Editing a nanobody against a Phormidium DUF4327 protein

A tryptophan stands on a helix of the target, a DUF4327 domain-containing protein from Phormidium, with a lysine beside it and a phenylalanine one turn along. The binder is a 126-residue nanobody, numbered sequentially rather than by an antibody scheme. Every structure and every effect on binding here is computed, not measured.

Target, possibly one domain of the protein: MNHQVIHPMVKVQRQVRSLVDSEIVKPGDRIWKIAFLFGDDWTRIKQELLEFEFSMQDPLSELLAVEVWEEEDE

Starting binder: QVQLVESGGGLVQAGGSLRLSCAASGRTSSIAAMGWFRQAQGKEREFVATILFDDGDTYYTNSVKGRFTISRDDATNTVYLQMNSLKPEDTAIYYCAALGPDDDDSDNEAGFELYWGQGTQVTVSS

A model of the two together, with the target as the first chain:
């Protein structure tokens, strides 16, 4: 049983951080560059980014800098 | 708003080659990237390749590296996927995708959408 609920933005940040760590993208790349890597998930990812008021022209480093509290245990 | 038309699919024997084409029309001047996905029967659609329009960089899923090449016609918003050394596991519907402006966005800041073509079938027989 999973004991932790992860905020959607934290999940996005982990996926993007993995891409940066693998040197597939750079922290200075604009957010839109990850759209193809998310594919069918892109609509959901875009909605999360817009809720945090990101622009597709913002660098990935700003997305990674967002401080989001982890969800509490149930 | 962007419309995509794929062509070039078909039946080919293992080891063979095919070249897919995708022509974009509509609001094409703001397209940031184009690429290809594929969906095998009973599976989720997966990323294959993309070319970024700002710098020409290309990215490929690992299973196609060295065999597939994405390219762009500099004069048009047309991209190609050259598929060599085809294997039965490459059998899928191949979808063209483009990253372009949101239809309801009157400026270029709100976001981009992935626009999808209707798909073209590629079947690789052993």
């Amino acid at each position: 049983m999973n004991h932790q609920v992860i905020h959607p933005m934290v999940k996005v940040q982990r996926q993007v951080r993995s891409l940066v760590d693998s040197e597939i993208v750079k922290p200075g790349d604009r957010i839109w560059k990850i759209a193809f890597l998310f594919g069918d998930d892109w609509t959901r990812i875009k909605q999360e980014l817009l809720e945090f008021e990101f622009s597709m022209q913002d660098p990935l480093s700003e997305l990674l800098a967002v401080e989001v509290w982890e969800e509490e245990d149930e | 708003q962007v419309q995509l038309v794929e062509s070039g699919g078909g039946l080919v024997q293992a080891g063979g080659s095919l070249r897919l084409s995708c022509a974009a029309s509509g609001r094409t001047s703001s397209i940031a990237a184009m690429g290809w996905f594929r969906q095998a029967q009973g599976k989720e659609r997966e990323f294959v390749a993309t070319i970024l329009f700002d710098d020409g960089d290309t990215y490929y899923t690992n299973s196609v590296k060295g065999r597939f090449t994405i390219s762009r016609d500099d004069a048009t918003n047309t991209v190609y996927l050259q598929m060599n050394s085809l294997k039965p596991e490459d059998t899928a519907i191949y979808y063209c995708a483009a990253l372009g402006p949101d239809d309801d966005d009157s400026d270029n800041e709100a976001g981009f959408e992935l626009y999808w073509g209707q798909g073209t079938q590629v079947t690789v027989s052993s």

Initially, binder L52 and L99 lie against target W32, and binder F47, L99 and L114 against target F36. Binder R45, D54 and E113 form salt bridges with target D40, K33 and K46, respectively. Each round edits the current lead, at first this starting design, and is compared with it.

Round 1. With A32→I/L99→M in the binder, would the predicted complex be more or less stable?

Result: Less stable. Binder A32 in CDR1 touches target W32, while L99 in CDR3 rests against target W32, A35 and F36. Both replacements are hydrophobic, so shape may be the difficulty, but the variant cannot be placed reliably and neither edit can be singled out.

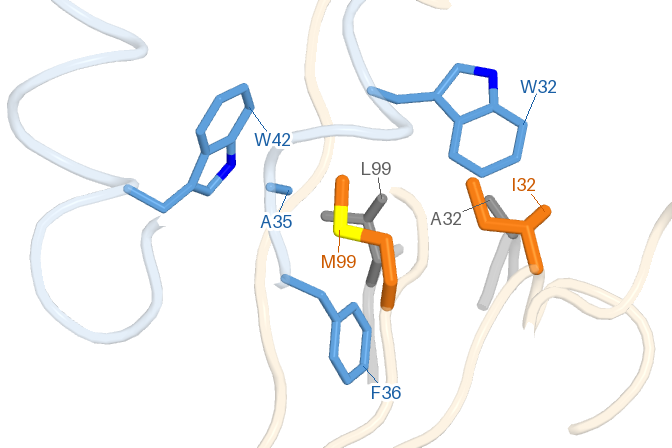
A32→I/L99→M near target W32, A35, F36 and W42, with old side chains gray, new ones orange and target residues blue. Only one of the repeated predictions is pictured each time, with dashes for its possible hydrogen bonds; some don't hold up in repeat predictions, and the text doesn't count them.

Round 2. Good or bad for predicted binding: L52→R/L114→T?

Result: Bad. Binder L52 in CDR2 meets target W32 and K33, and L114 in CDR3 covers target F36, G39 and W42. No dependable binding geometry emerges, plausibly because both edits bring polar groups to largely nonpolar surfaces.

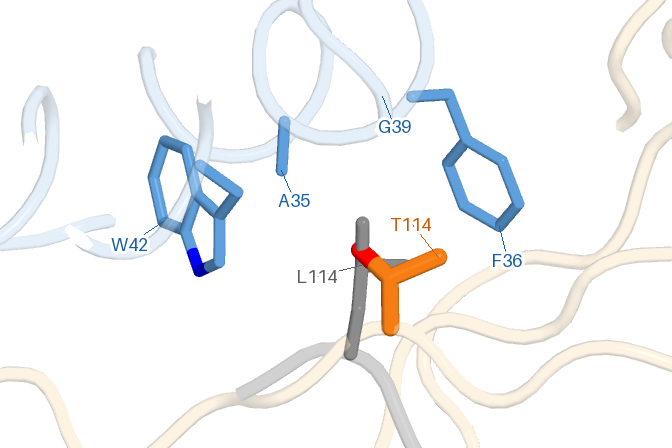
L114→T with target A35, F36, G39 and W42.

Round 3. True or false: D54→Y/D55→Q would cost the binder some predicted binding.

Result: True, binding is lost. In CDR2, D54 lies against target W32 and pairs with target K33, which binder D55 only grazes. The variant's placement is uncertain, but removing both negative charges beside a lysine is a likely cause.

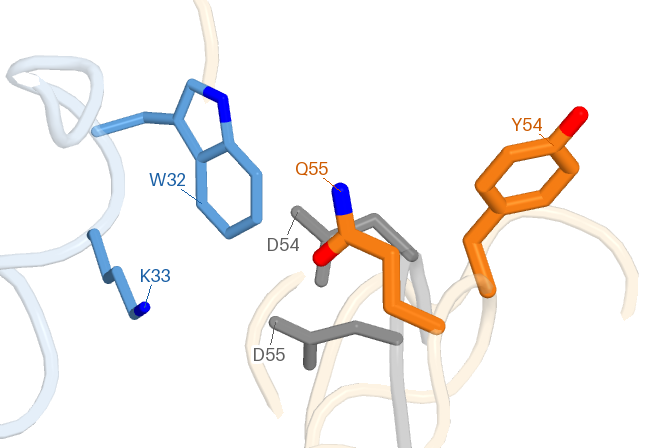
D54→Y/D55→Q with target W32 and K33.

Round 4. Before I order L99→F/E113→K, is it expected to hurt binding?

Result: Yes, binding suffers, and the model finds no convincing arrangement. Phenylalanine may crowd the space by target W32 and F36, while lysine replaces the CDR3 partner of target K46 with a like charge. Either could be responsible.

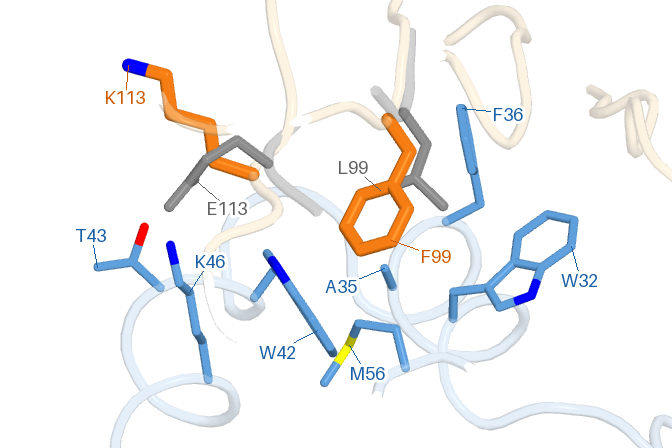
L99→F/E113→K with target W32, A35, F36, W42, T43, K46 and M56.

Round 5. Does E109→P/L114→M strengthen or weaken the modelled complex?

Result: It does neither. Binder E109 in CDR3 only brushes target S55 and M56, and proline makes no lasting contact. M114 lies against target A35 and F36 instead of F36, G39 and W42, apparently an even trade. The starting design remains the current lead.

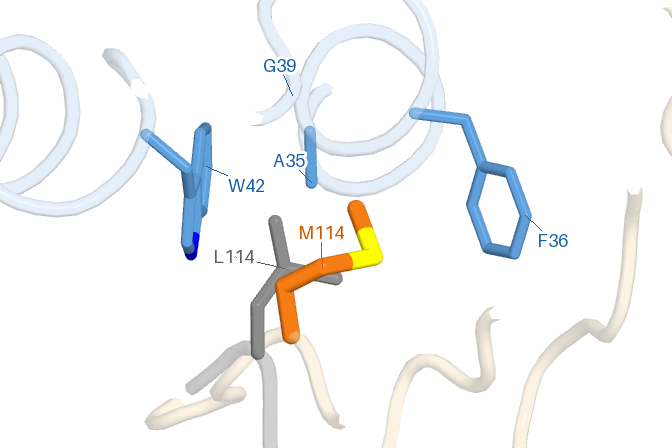
L114→M with target A35, F36, G39 and W42.

Round 6. Would L99→R make the predicted complex more or less stable?

Result: Less stable. The variant has no reliable placement, but this single edit ties the loss to binder position 99. A long, charged side chain probably suits the nonpolar patch of target W32, A35 and F36 poorly.

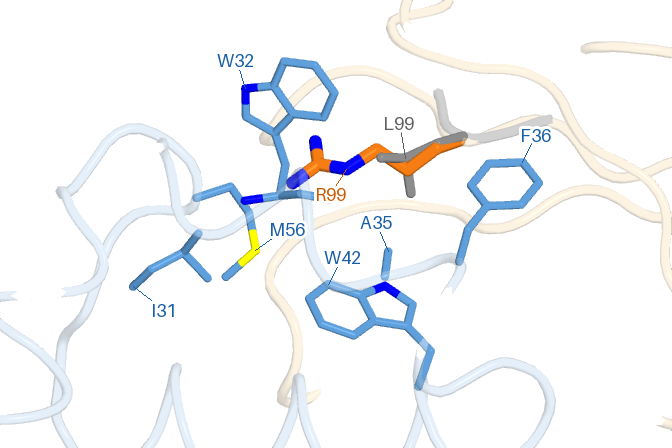
L99→R, overlaid on the earlier design's pose, with target I31, W32, A35, F36, W42 and M56.

Round 7. Is E113→L/L114→R good or bad for computed binding?

Result: Bad. The binder gives up the acid that pairs with target K46 and puts a charge where leucine covered target F36 and W42. With the resulting geometry unresolved, the cost cannot be divided between the edits.

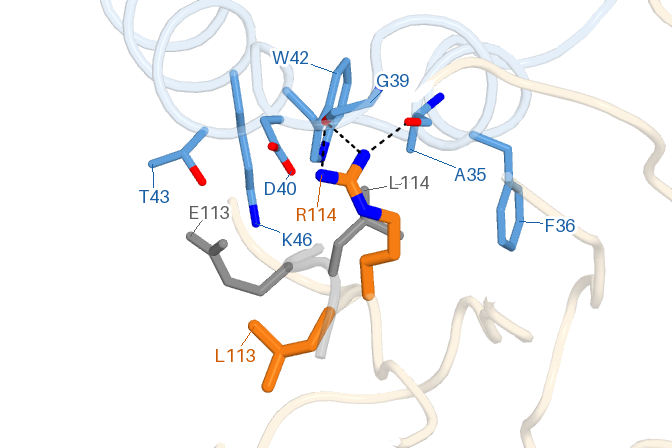
E113→L/L114→R with target A35, F36, G39, D40, W42, T43 and K46.

Round 8. True or false: D57→R/F112→W is expected to reduce binding.

Result: False; predicted binding rises greatly. Binder D57 in CDR2 has no steady partner, whereas arginine forms a salt bridge with target D29, despite the nearby positive charge of target K33. In CDR3, W112 keeps phenylalanine's contacts with target W32 and M56 and its backbone hydrogen bond to target W42, with a broader ring.

Target K46 loses its salt bridge to binder D102 but gains a hydrogen bond to the backbone of binder G111. The new charge pair and the larger ring may both contribute, and both enter the current lead.

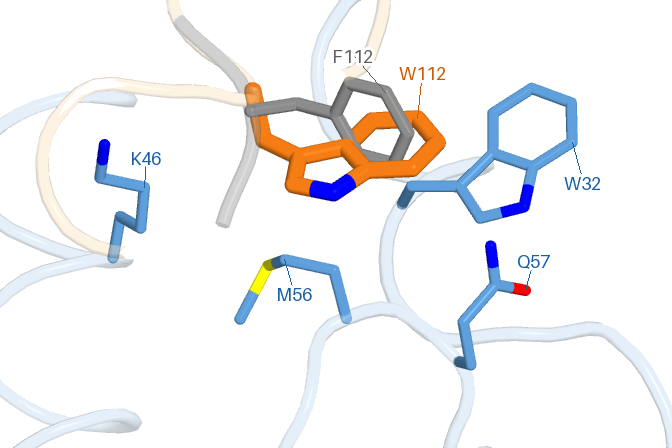
F112→W with target W32, K46, M56 and Q57.

Round 9. If I order G35→L/L114→M, should I expect binding to suffer?

Result: No, it is predicted to improve. Binder G35 in CDR1 hardly reaches target F36, but leucine sits against the ring, perhaps filling a gap. M114 exchanges contact with target F36 for A35, keeping G39 and W42.

Nearby, binder Y59 gains target F36 and binder W116 reaches target G39, while binder A33 and F37 leave target F36 and binder F47 leaves target L37. Both edits are carried forward.

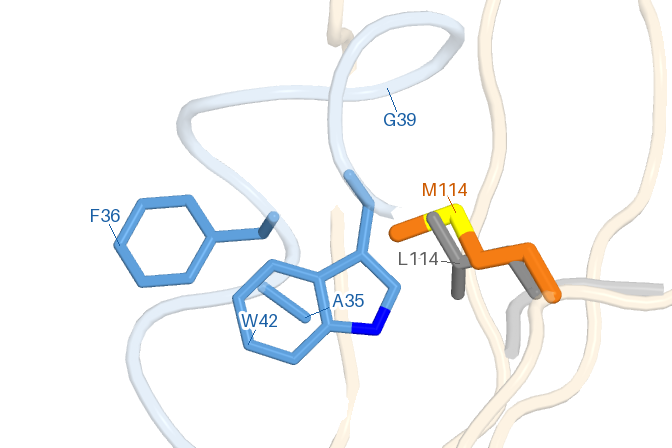
L114→M with target A35, F36, G39 and W42.

Round 10. Is D55→S/M114→I predicted to strengthen or weaken the complex?

Result: It weakens it. In the current lead, binder D55 forms a salt bridge with target K33, although it also lies near the like-charged target D29. Serine has no steady contact. I114 retains target G39 and W42 but misses A35. The lost charge pair and isoleucine's different branching are both possible causes.

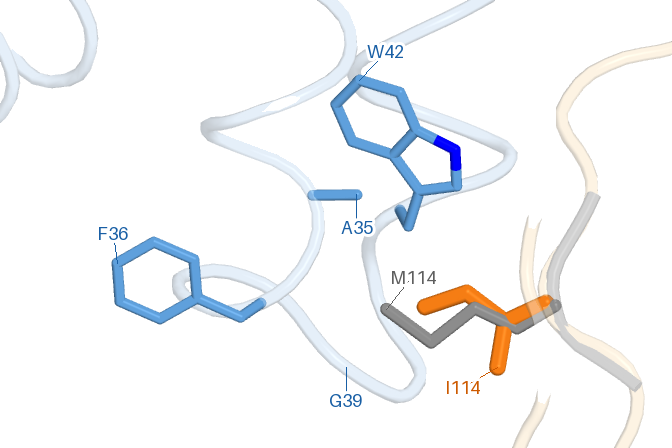
M114→I with target A35, F36, G39 and W42.

Round 11. If A32→K/E109→P went into the binder, would the modelled complex gain or lose stability?

Result: It is about equally stable. Binder K32 touches target W32 as alanine does. P109 extends glutamate's contact with target L50 to L49, F54 and M56, and binder D107 gains a hydrogen bond to target S55. The contacts do not explain why this brings no gain, and the edits are dropped.

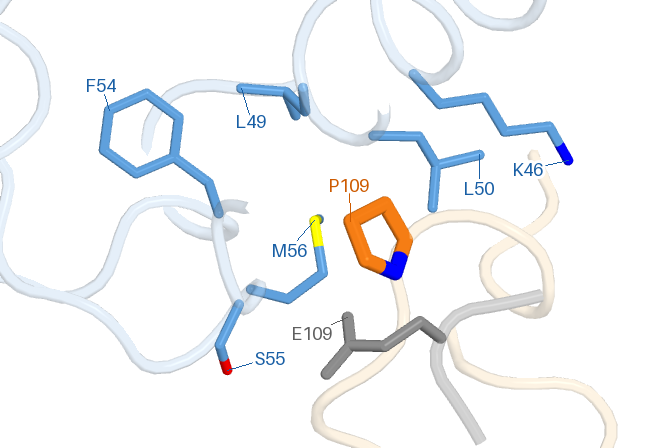
E109→P with target K46, L49, L50, F54, S55 and M56.

Round 12. Good or bad for predicted binding: L52→W?

Result: Good. In the current lead, binder L52 reaches only target K33. Tryptophan spans target V25, W32, K33 and F36 and hydrogen-bonds to the K33 backbone. A broad ring with a hydrogen-bond donor seems well matched to this spot.

Binder L99 also regains target W32, and the backbone of binder E109 bonds to target K46, while binder T50 leaves target F36. W52 joins the current lead.

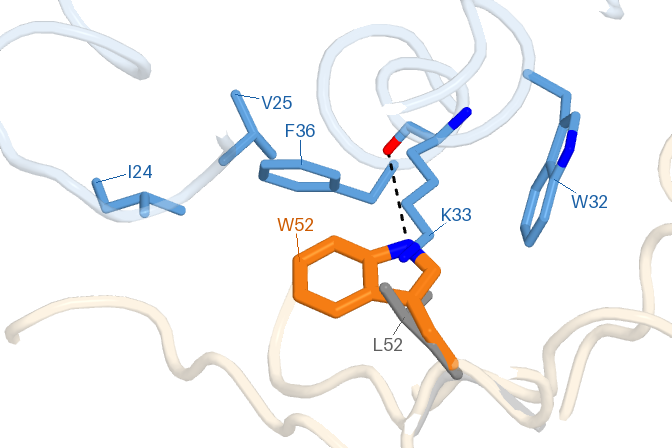
L52→W with target I24, V25, W32, K33 and F36.

Round 13. True or false: A33→R/S106→D would cost predicted binding.

Result: True, and the loss is large. Binder A33 in CDR1 only skims target W32, whereas arginine lies against target W32 and F36 and hydrogen-bonds to the backbone of target W32 and K33. Meanwhile, binder W52 loses target V25 and its bond to K33, and binder M114 loses target G39.

Position 106 in CDR3 has no steady contact before or after. Arginine probably disturbs its neighbours, though it is not tested alone.

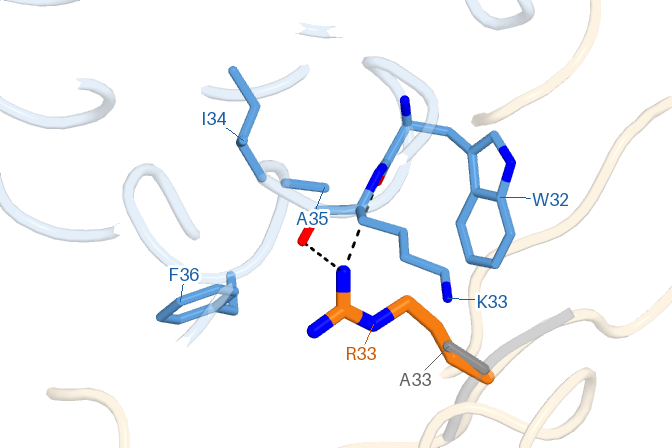
A33→R with target W32, K33, I34, A35 and F36.

Round 14. Before M114→L goes on my order sheet, is it predicted to hurt binding?

Result: No, it is essentially neutral, and M114 stays. Leucine keeps target G39 and W42 and loses A35 at no evident cost. This suggests that G35→L supplies most of the gain in round 9.

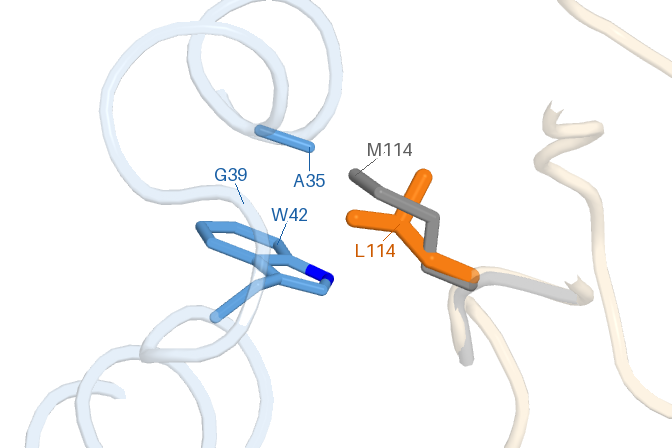
M114→L with target A35, G39 and W42.

Round 15. Does E113→W strengthen or weaken the computed complex?

Result: Neither, so E113 stays. Glutamate hydrogen-bonds to target T43 and forms a salt bridge with target K46, while tryptophan rests against both. Surface contact may compensate for the polar bonds, so the lost salt bridge need not explain rounds 4 and 7.

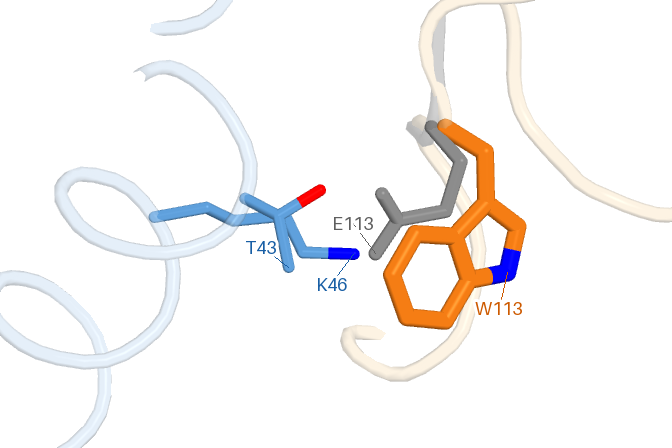
E113→W with target T43 and K46.

Round 16. Would L35→F/D55→K leave the predicted complex more or less stable?

Result: Far less stable, with no trustworthy placement. Phenylalanine may overfill the space binder L35 occupies against target F36. Lysine turns the attraction between binder D55 and target K33 into a possible repulsion. Their separate effects are unknown.

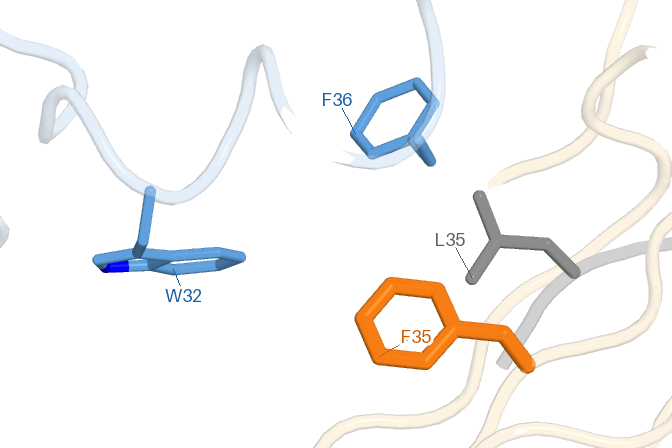
L35→F with target W32 and F36.

Round 17. Is D54→W good or bad for modelled binding?

Result: Very bad. Binder D54 fits against target W32 while pairing with target K33, and the variant settles into no credible arrangement. As with tyrosine in round 3, lost charge and added bulk are both plausible explanations.

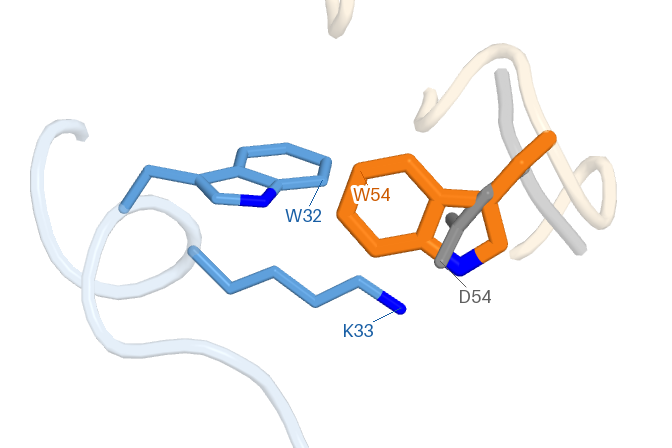
D54→W, overlaid on the earlier design's pose, with target W32 and K33.

Round 18. True or false: L99→V is expected to sacrifice binding.

Result: False; predicted binding is retained, though the edit is not adopted. Valine keeps target A35 but loses W32, while binder E109 gains hydrogen bonds to target S55 and the M56 backbone. Position 99 appears to tolerate a smaller aliphatic side chain.

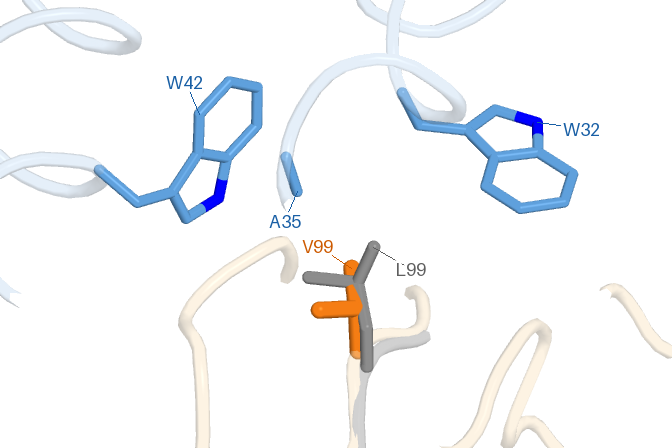
L99→V with target W32, A35 and W42.

The best design is the lead from round 12, carrying G35→L/L52→W/D57→R/F112→W/L114→M. Its interface is confidently modelled, and its predicted binding is far better than that of the starting design.

Final binder: QVQLVESGGGLVQAGGSLRLSCAASGRTSSIAAMLWFRQAQGKEREFVATIWFDDGRTYYTNSVKGRFTISRDDATNTVYLQMNSLKPEDTAIYYCAALGPDDDDSDNEAGWEMYWGQGTQVTVSS

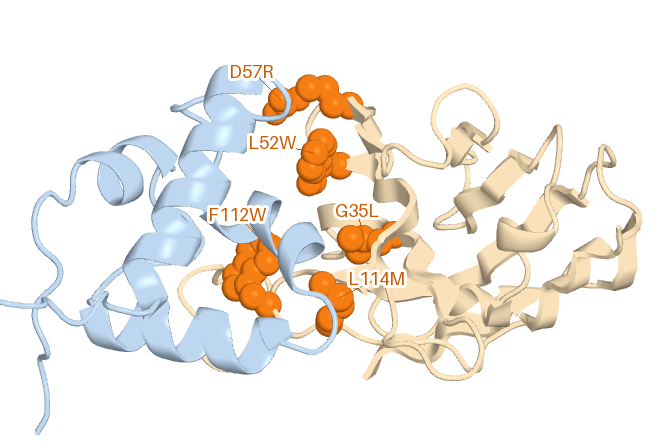
The whole final complex, with the target pale blue, the binder pale orange and side chains that differ from the start as orange spheres.

The predictions favor a binder that surrounds target W32 and F36 with well-fitted hydrophobic side chains: tryptophan at 52, leucine at 35, leucine or valine at 99, and an aromatic ring at 112. Methionine or leucine at 114 covers target G39 and W42. Around this core, they favor aspartates at binder 54 and 55 for target K33, and arginine at 57 for target D29, although R57 and W112 are only tested together. Binder 113 accepts glutamate or tryptophan, and extra contacts at 109 show no benefit.

The clearest things to avoid are arginine at binder 99 and tryptophan at 54. Paired edits also caution against arginine at 33 or 52, phenylalanine at 35 or 99, polar side chains at 114, and removing or reversing the charge at 55.